The target is a hydrogenase expression/formation protein from Sutterella, possibly a single domain of it.

Target sequence: MSRFTKVVVIDPATHPGFVRMREKEGFTEFGEAEVDAMVKAPGLKFVVFADDPNKQKETLDIVVIAPEVKKTLPQVESAWVTDTAVGRALAARWGMRKLPAVALFRGEAFLGAVEGLSDWGAYEAGLAEIASRTAPQKRTIAVLTKQAED

Starting minibinder sequence: HEIEVEIRRSKNPDLFVAVVFDGDEIFELRVLHIPGRPPRVFVGPGQIYERDRRYSYTDSLEVLDVYPRDNGFVVRFRLDGEEHEIFVPRQ

In silico complex, binder last:
């Protein structure tokens, strides 16, 4: 057995998994200052809510898995990953309690998420179903009013 | 010199995780096996904290091959100029 305790400290700025997400897989990191930019980005968005990897080791798993899961959804127009220092706080804004979470947004609308580290089938099927959801309903009743104005 | 290997469980059953210890250096090997696709290996070097010393990440581990065997995967890699072969079983 080792004669001294080894402590692994993960820095998301330099850890290859996070670097690969940002530099090779097209993920944009967002924290509290950038959350409005993420919310306002158009189209179907693939958003990873990841916690501090030094507090939750599953974060190191999701940075490997999520880019491959995103590839099953070719309609995704942009991809985002939380600044892990504030990932839990950001996730709470949409009611996600179990991280890591993989969420889909369409425009400003939150469609849903797979919460907690899951197997491949759960991501593939779960996100396909979530991607099929429509934005919060806006019925065409207002259209009828506009037609009367013609 | 010798390396030590620790097999770790992931809650994701498609990941096979081993941690390689080479003296004070730590390397995390993750084999992602998506059903119906070839396995891929991701390397995440660790940073060791020991008292007021700071260690940086290193990329001195080079994956040479990965292939299935039994209930897991064999990963071949080069570290410090030496070739190693480890077995990463399903946990």
């Amino acid at each position: 057995m080792s004669r001294f305790t080894k402590v692994v400290v993960i820095d998301p700025a330099t850890h290859p998994g996070f670097v690969r997400m940002r530099e090779k897989e097209g993920f944009t990191e967002f924290g509290e200052a950038e959350v409005d930019a993420m919310v306002k980005a158009p189209g179907l968005k693939f958003v990873v809510f990841a916690d501090d990897p030094n507090k939750q080791k599953e974060t190191l798993d999701i940075v490997v898995i999520a880019p491959e899961v995103k590839k099953t959804l070719p309609q995704v127009e942009s991809a985002w990953v939380t600044d892990t220092a504030v990932g839990r706080a950001l996730a709470a804004r949409w009611g996600m309690r179990k991280l890591p979470a993989v969420a889909l947004f369409r425009g400003e609308a939150f469609l849903g998420a797979v919460e907690g580290l899951s197997d491949w089938g759960a991501y593939e099927a779960g996100l396909a179903e979530i991607a099929s959801r429509t934005a919060p309903q806006k019925r065409t009743i207002a259209v009828l009013t506009k037609q009367a104005e013609d | 010199h010798e390396i030590e290997v620790e097999i770790r469980r992931s809650k994701n059953p498609d990941l096979f995780v081993a941690v390689v210890f080479d003296g004070d250096e730590i390397f995390e090997l993750r084999v992602l096996h998506i059903p119906g696709r070839p396995p891929r290996v991701f390397v995440g070097p660790g940073q060791i904290y020991e008292r007021d010393r700071r260690y940086s990440y290193t990329d001195s581990l080079e994956v040479l091959d990965v292939y299935p065997r039994d209930n897991g995967f064999v990963v071949r890699f080069r570290l410090d100029g030496e070739e190693h072969e480890i077995f990463v079983p399903r946990q």

None of these binders has been made or tested, so every structure and binding effect is a prediction.

## Round 1: Q47Y and Q91R

Q: What do the binder loop replacements Q47Y and Q91R do?

A: Predicted binding is unchanged. Neither position holds a lasting contact with the target before or after, although binder Y55 now meets target V9. The parent sequence, the best design so far and the basis of each round, stays the same.

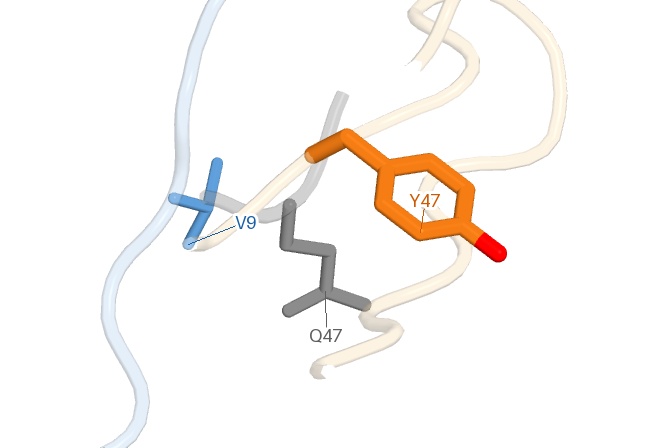
Q47Y near target V9, with the old side chain in gray, the new one in orange and target residues in blue. These views use one predicted model apiece and draw its polar contacts as dashes; the text follows the consensus of the predictions, so the two can differ.

## Round 2: F21L and I26V

Q: How do the smaller strand residues of F21L and I26V fare?

A: The predicted effect is neutral, and neither is kept. Binder L21 reaches target F4, while V26 rests against target V8 as I26 did. Binder V5 and E6 also form hydrogen bonds near the target's N-terminus, but these peripheral additions bring no evident benefit.

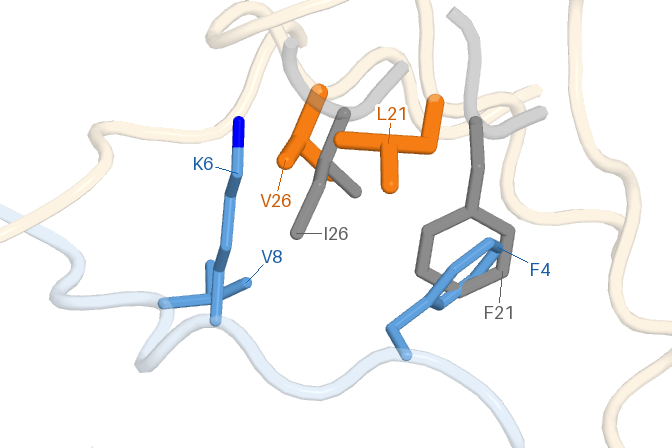
F21L and I26V with target F4, K6 and V8.

## Round 3: P13R and D14N

Q: What happens when P13R and D14N alter neighboring loop positions?

A: Predicted affinity rises, and both enter the parent sequence. Binder R13 lies against target D119, as proline did, and adds a backbone hydrogen bond to it. N14 keeps the hydrogen bond to the backbone of target W120, though it loses its packing there.

Together the replacements add a positive charge and remove a negative one beside acidic D119, which plausibly helps. Neither can be credited alone.

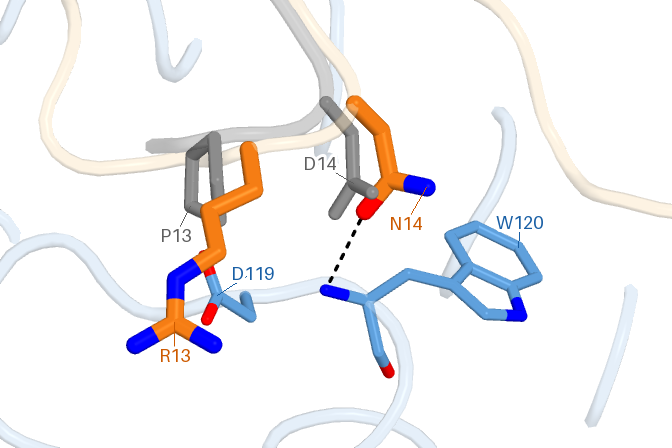
P13R and D14N with target D119 and W120.

## Round 4: K11R

Q: Does K11R, in the same loop, make a difference?

A: Predicted affinity holds level, so lysine stays. Both binder residues form a salt bridge with target E58. Arginine loses the packing against E58 and comes near the positive target K98, so it appears to offer nothing extra.

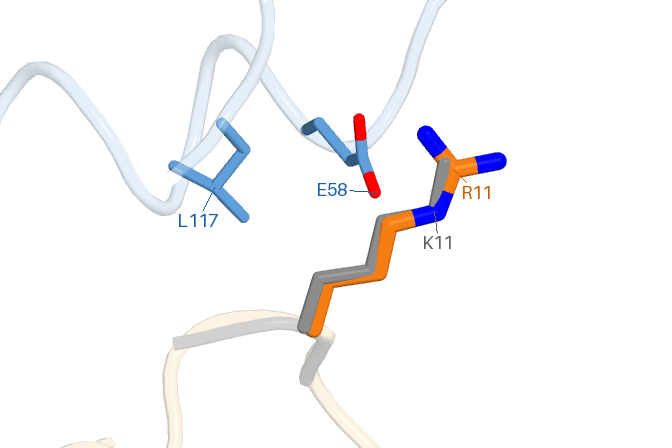
K11R with target E58 and L117.

## Round 5: R30Y

Q: What follows from R30Y in the binder's third strand?

A: It is expected to reduce affinity and is dropped. Binder R30 lies against target L60 and forms a salt bridge with D61 on the same helix. Tyrosine gives up both for contact with target V64. This site seems to suit arginine's combination of a long nonpolar stem and a charged tip.

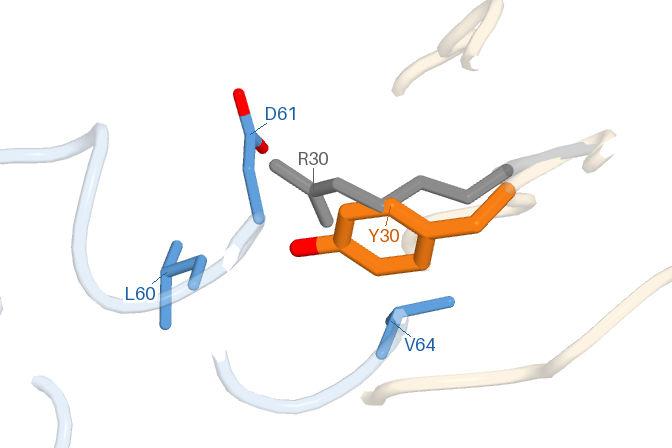
R30Y with target L60, D61 and V64.

## Round 6: L15K and E50Y

Q: How does the design respond to L15K in the second strand and E50Y in a loop?

A: Predicted binding is sharply reduced, and both are discarded. The model can no longer place the binder reliably, so the new contacts are unknown. Binder L15 had nestled against target D61 and I65, while E50 had no lasting contact. Burying a charge beside I65 could be costly, but E50Y may share the blame.

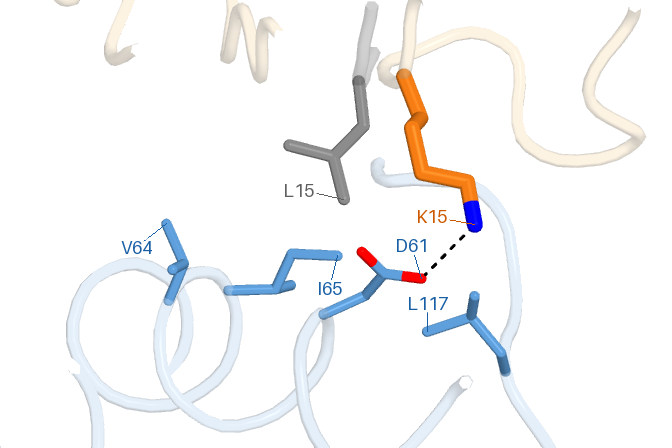
L15K with target D61, V64, I65 and L117.

## Round 7: N12E and E50V

Q: What comes of pairing the loop replacements N12E and E50V?

A: The pair is predicted to destabilize the complex and is not kept. Binder N12 fits against target I65, L117 and S118, with a hydrogen bond to the S118 backbone. Glutamate only grazes this site, and binder R13 loses its backbone hydrogen bond to target D119.

A negative charge between target D61 and D119 is a likely liability. However, binder V50 also meets target K6, and its effect cannot be separated out.

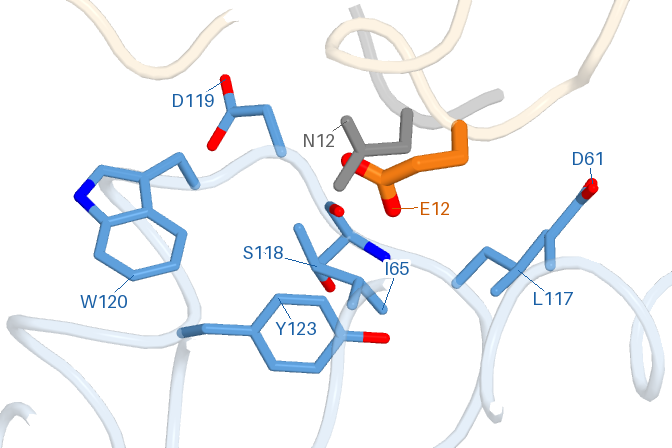
N12E with target D61, I65, L117, S118, D119 and W120.

## Round 8: R54V

Q: What is the effect of the loop replacement R54V?

A: The predicted effect is positive, and V54 joins the parent sequence. Where arginine had no lasting contact, valine settles against target K6. Removing a positive charge near that lysine, and offering a nonpolar surface to its stem, may explain the gain.

The binder also repositions, so the benefit may be partly indirect. Its R37 reaches target W120, and its P45 gains contact with target I10 and a backbone hydrogen bond to H15.

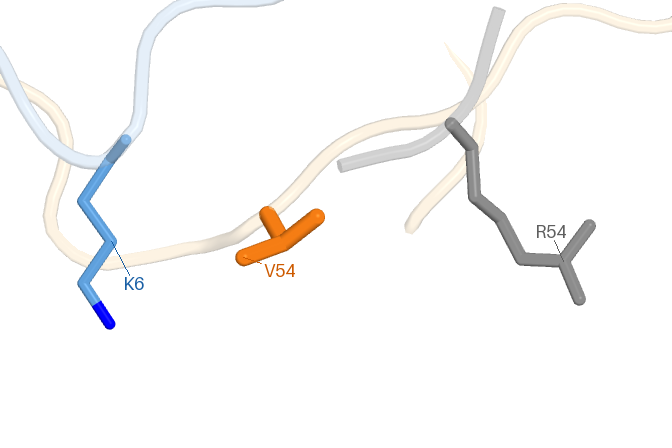
R54V with target K6, the old binder overlaid on the new pose.

## Round 9: D59G

Q: What does the loop replacement D59G do?

A: Predicted affinity falls steeply, so aspartate stays. Neither residue at binder position 59 engages the target, and the lost contact between binder R37 and target W120 hardly explains so large a drop. Glycine may loosen the binder's own structure.

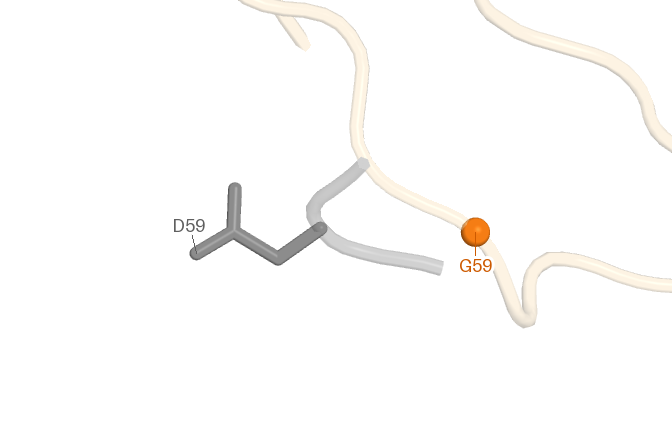
D59G, the old binder overlaid on the new pose, with no target residue close enough to draw.

## Round 10: F42E and E50W

Q: How do F42E in the fourth strand and E50W in a loop work together?

A: The predicted effect is strongly negative, and both are dropped. Binder F42 lies against target R20 and V64. Glutamate still touches both and adds a salt bridge to R20, but is probably a poor substitute for an aromatic ring beside valine. W50 only brushes target K6, and binder P45 loses its hold on target I10 and its hydrogen bond to H15.

Each design so far that replaces E50 has lost ground, always with a second replacement, so losing that glutamate could itself matter.

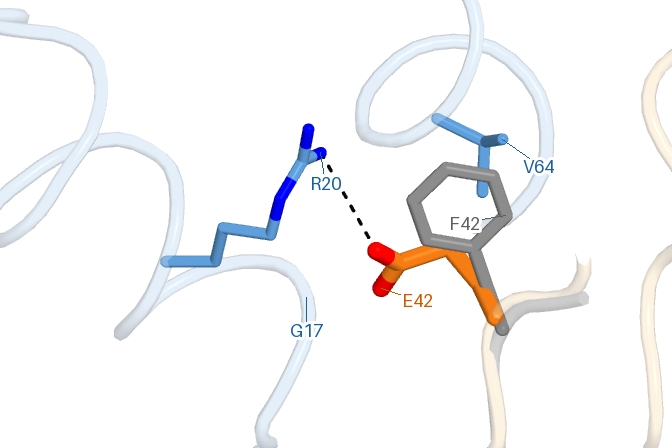
F42E with target G17, R20 and V64.

## Round 11: N12T and L15I

Q: What happens with N12T in the loop and L15I in the adjoining strand?

A: Predicted binding is improved, and both are carried forward. Binder T12 preserves the contact with target L117 and the hydrogen bond to the S118 backbone, and adds one to D119. I15 stays against target D61 but trades I65 for V64. Binder R30 and L32 gain contact with target V64 and I65, respectively.

A small hydroxyl-bearing residue and a branched hydrophobic one seem to fit here, though their individual shares are unknown.

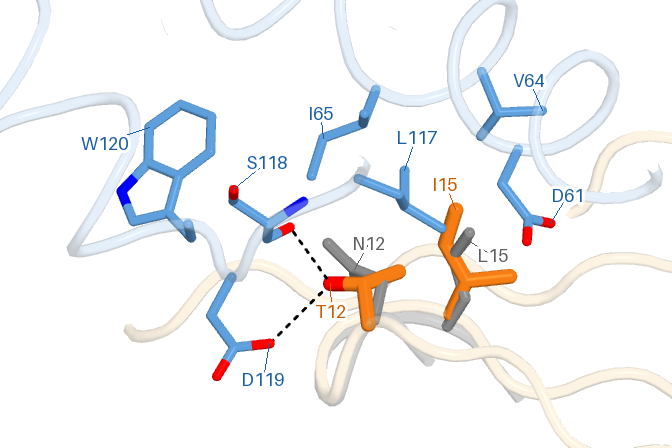
N12T and L15I with target D61, V64, I65, L117, S118, D119 and W120.

## Round 12: G46W

Q: How does a large ring fare in the loop replacement G46W?

A: Predicted affinity falls, and glycine is retained. Binder G46 skims target V8, I10 and L60, yet tryptophan finds no lasting contact. Binder R40 also ends up near the like-charged target R20. The loop may need glycine's small size or backbone freedom.

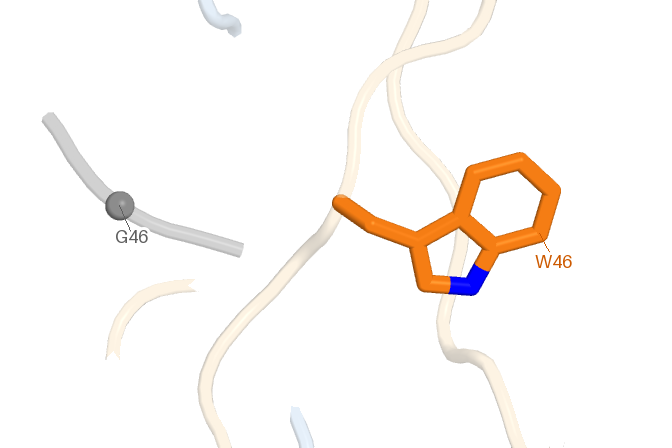
G46W, the old binder overlaid on the new pose, with no target residue close enough to draw.

## Round 13: L32F

Q: What does L32F do in the third strand?

A: It is predicted to destabilize the complex, so leucine stays. Binder L32 sits against target V64 and I65, and phenylalanine extends that reach to E68 and W120. But the binder moves: its R30 leaves target V64, its I34 leaves E68, and its R37 loses a salt bridge with E68. The larger ring appears to gain contacts at its neighbors' expense.

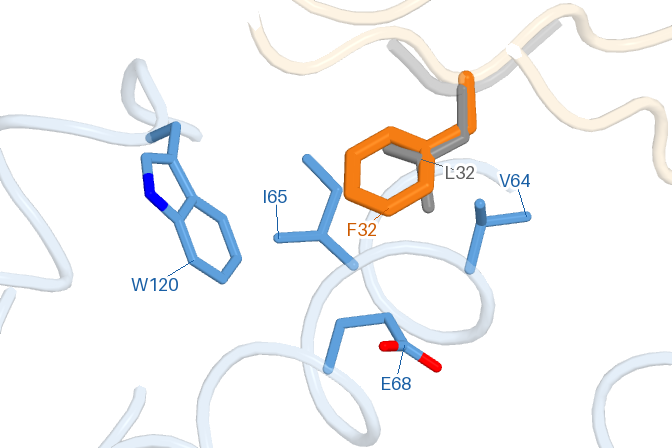
L32F with target V64, I65, E68 and W120.

## Round 14: I34L

Q: Does the side chain's branching matter in the loop replacement I34L?

A: Predicted binding is essentially the same, and I34 remains. Either binder residue lies against target E68 and W120, suggesting that both shapes fit. Binder R37 loses contact with W120 at no clear cost, which makes that loss an even less likely explanation for round 9.

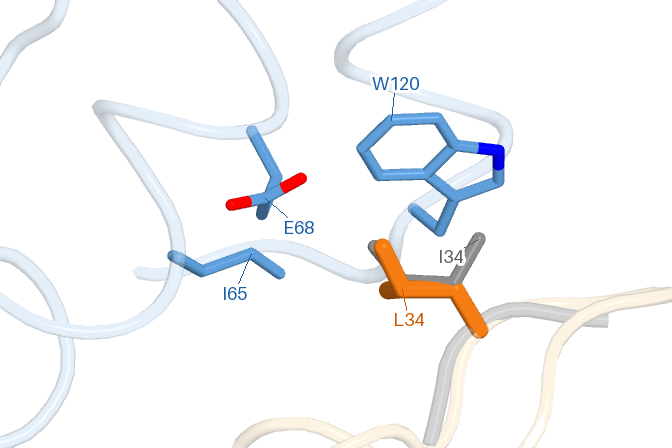
I34L with target I65, E68 and W120.

## Round 15: K11I and P45V

Q: What results from K11I and P45V, in separate loops?

A: They are expected to reduce affinity, and neither is kept. Binder I11 touches target E58 and L117 but cannot form lysine's salt bridge. Nearby, binder S10 loses its hydrogen bond to target D61, and T12 loses those to S118 and D119.

Binder V45 keeps proline's contact with target P16 but lets go of I10 and H15. Both loops lose interactions, so either replacement could be responsible.

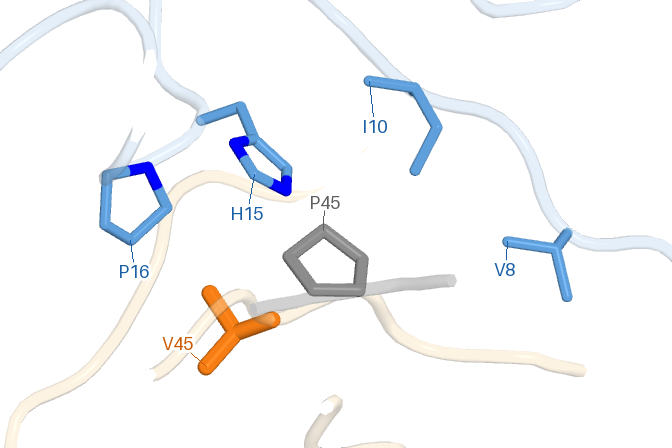
P45V with target V8, I10, H15 and P16.

## Round 16: Y57I

Q: How does the loop replacement Y57I turn out?

A: The predicted effect is negative, so tyrosine stays. Binder Y57 rests against target P16, whereas isoleucine makes no lasting contact and the binder changes position. Aromatic rings often stack well on proline, and the shorter side chain probably cannot provide that support.

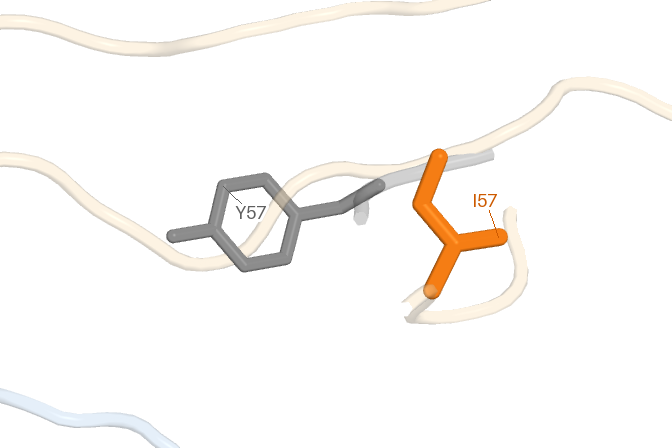
Y57I, the old binder overlaid on the new pose, with no target residue close enough to draw.

## Round 17: E28N and S56T

Q: What do E28N in the third strand and S56T in a loop change?

A: Predicted affinity neither rises nor falls appreciably, and the parent sequence stands. Binder E28 only grazes target L60, and N28, S56 and T56 have no lasting target contacts. There seems to be little at stake in these replacements.

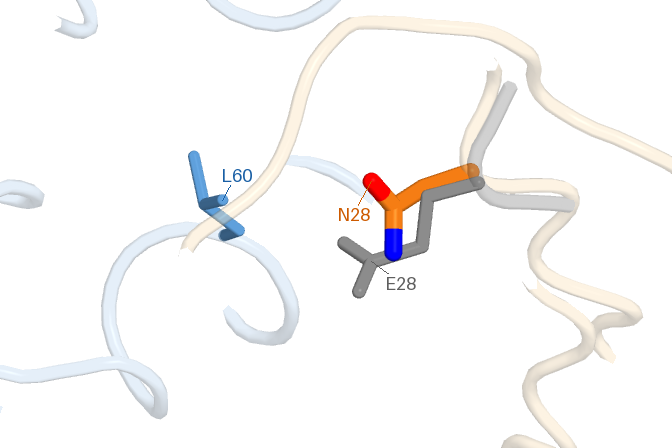
E28N with target L60.

## The final design

The best design carries N12T, P13R, D14N, L15I and R54V. Its predicted binding is greatly improved over the start, and its interface is modelled with confidence.

Final sequence: HEIEVEIRRSKTRNIFVAVVFDGDEIFELRVLHIPGRPPRVFVGPGQIYERDRVYSYTDSLEVLDVYPRDNGFVVRFRLDGEEHEIFVPRQ

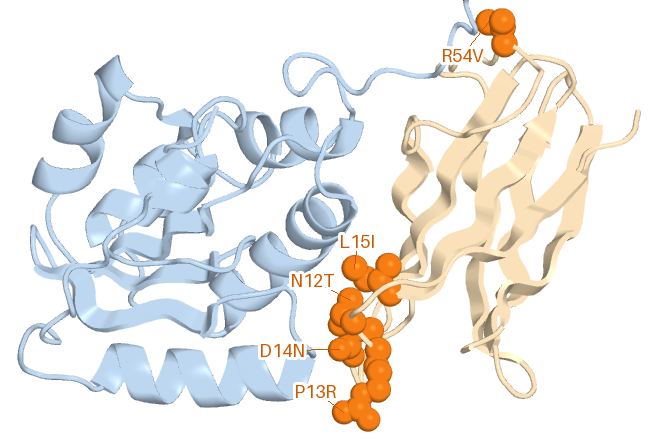
The final complex, with the target in pale blue, the binder in pale orange and side chains that differ from the start as orange spheres.

## What this target wants

Along the target's E58 to E68 helix, the predictions favor positive partners for the acids: binder K11 (or arginine) for E58, R30 for D61, and R37 and R40 for E68. They favor hydrophobic residues over target V64 and I65, supplied by binder I15, L32 and F42, with isoleucine or leucine at binder position 34 against target W120.

Target S118 to W120 appears to suit a hydrogen-bonding loop without acidic residues, here binder T12, R13 and N14. Toward the target's N-terminus, the predictions favor binder V54 against K6, P45 against I10, H15 and P16, and an aromatic Y57 against P16.

They disfavor extra bulk at binder positions 32 and 46, tyrosine at 30, and glycine at 59, even though that position makes no lasting contact. Charges at binder positions 12, 15 and 42, and replacements of K11 by a nonpolar residue or of P45 or E50, also look risky, although those cautions come from paired replacements.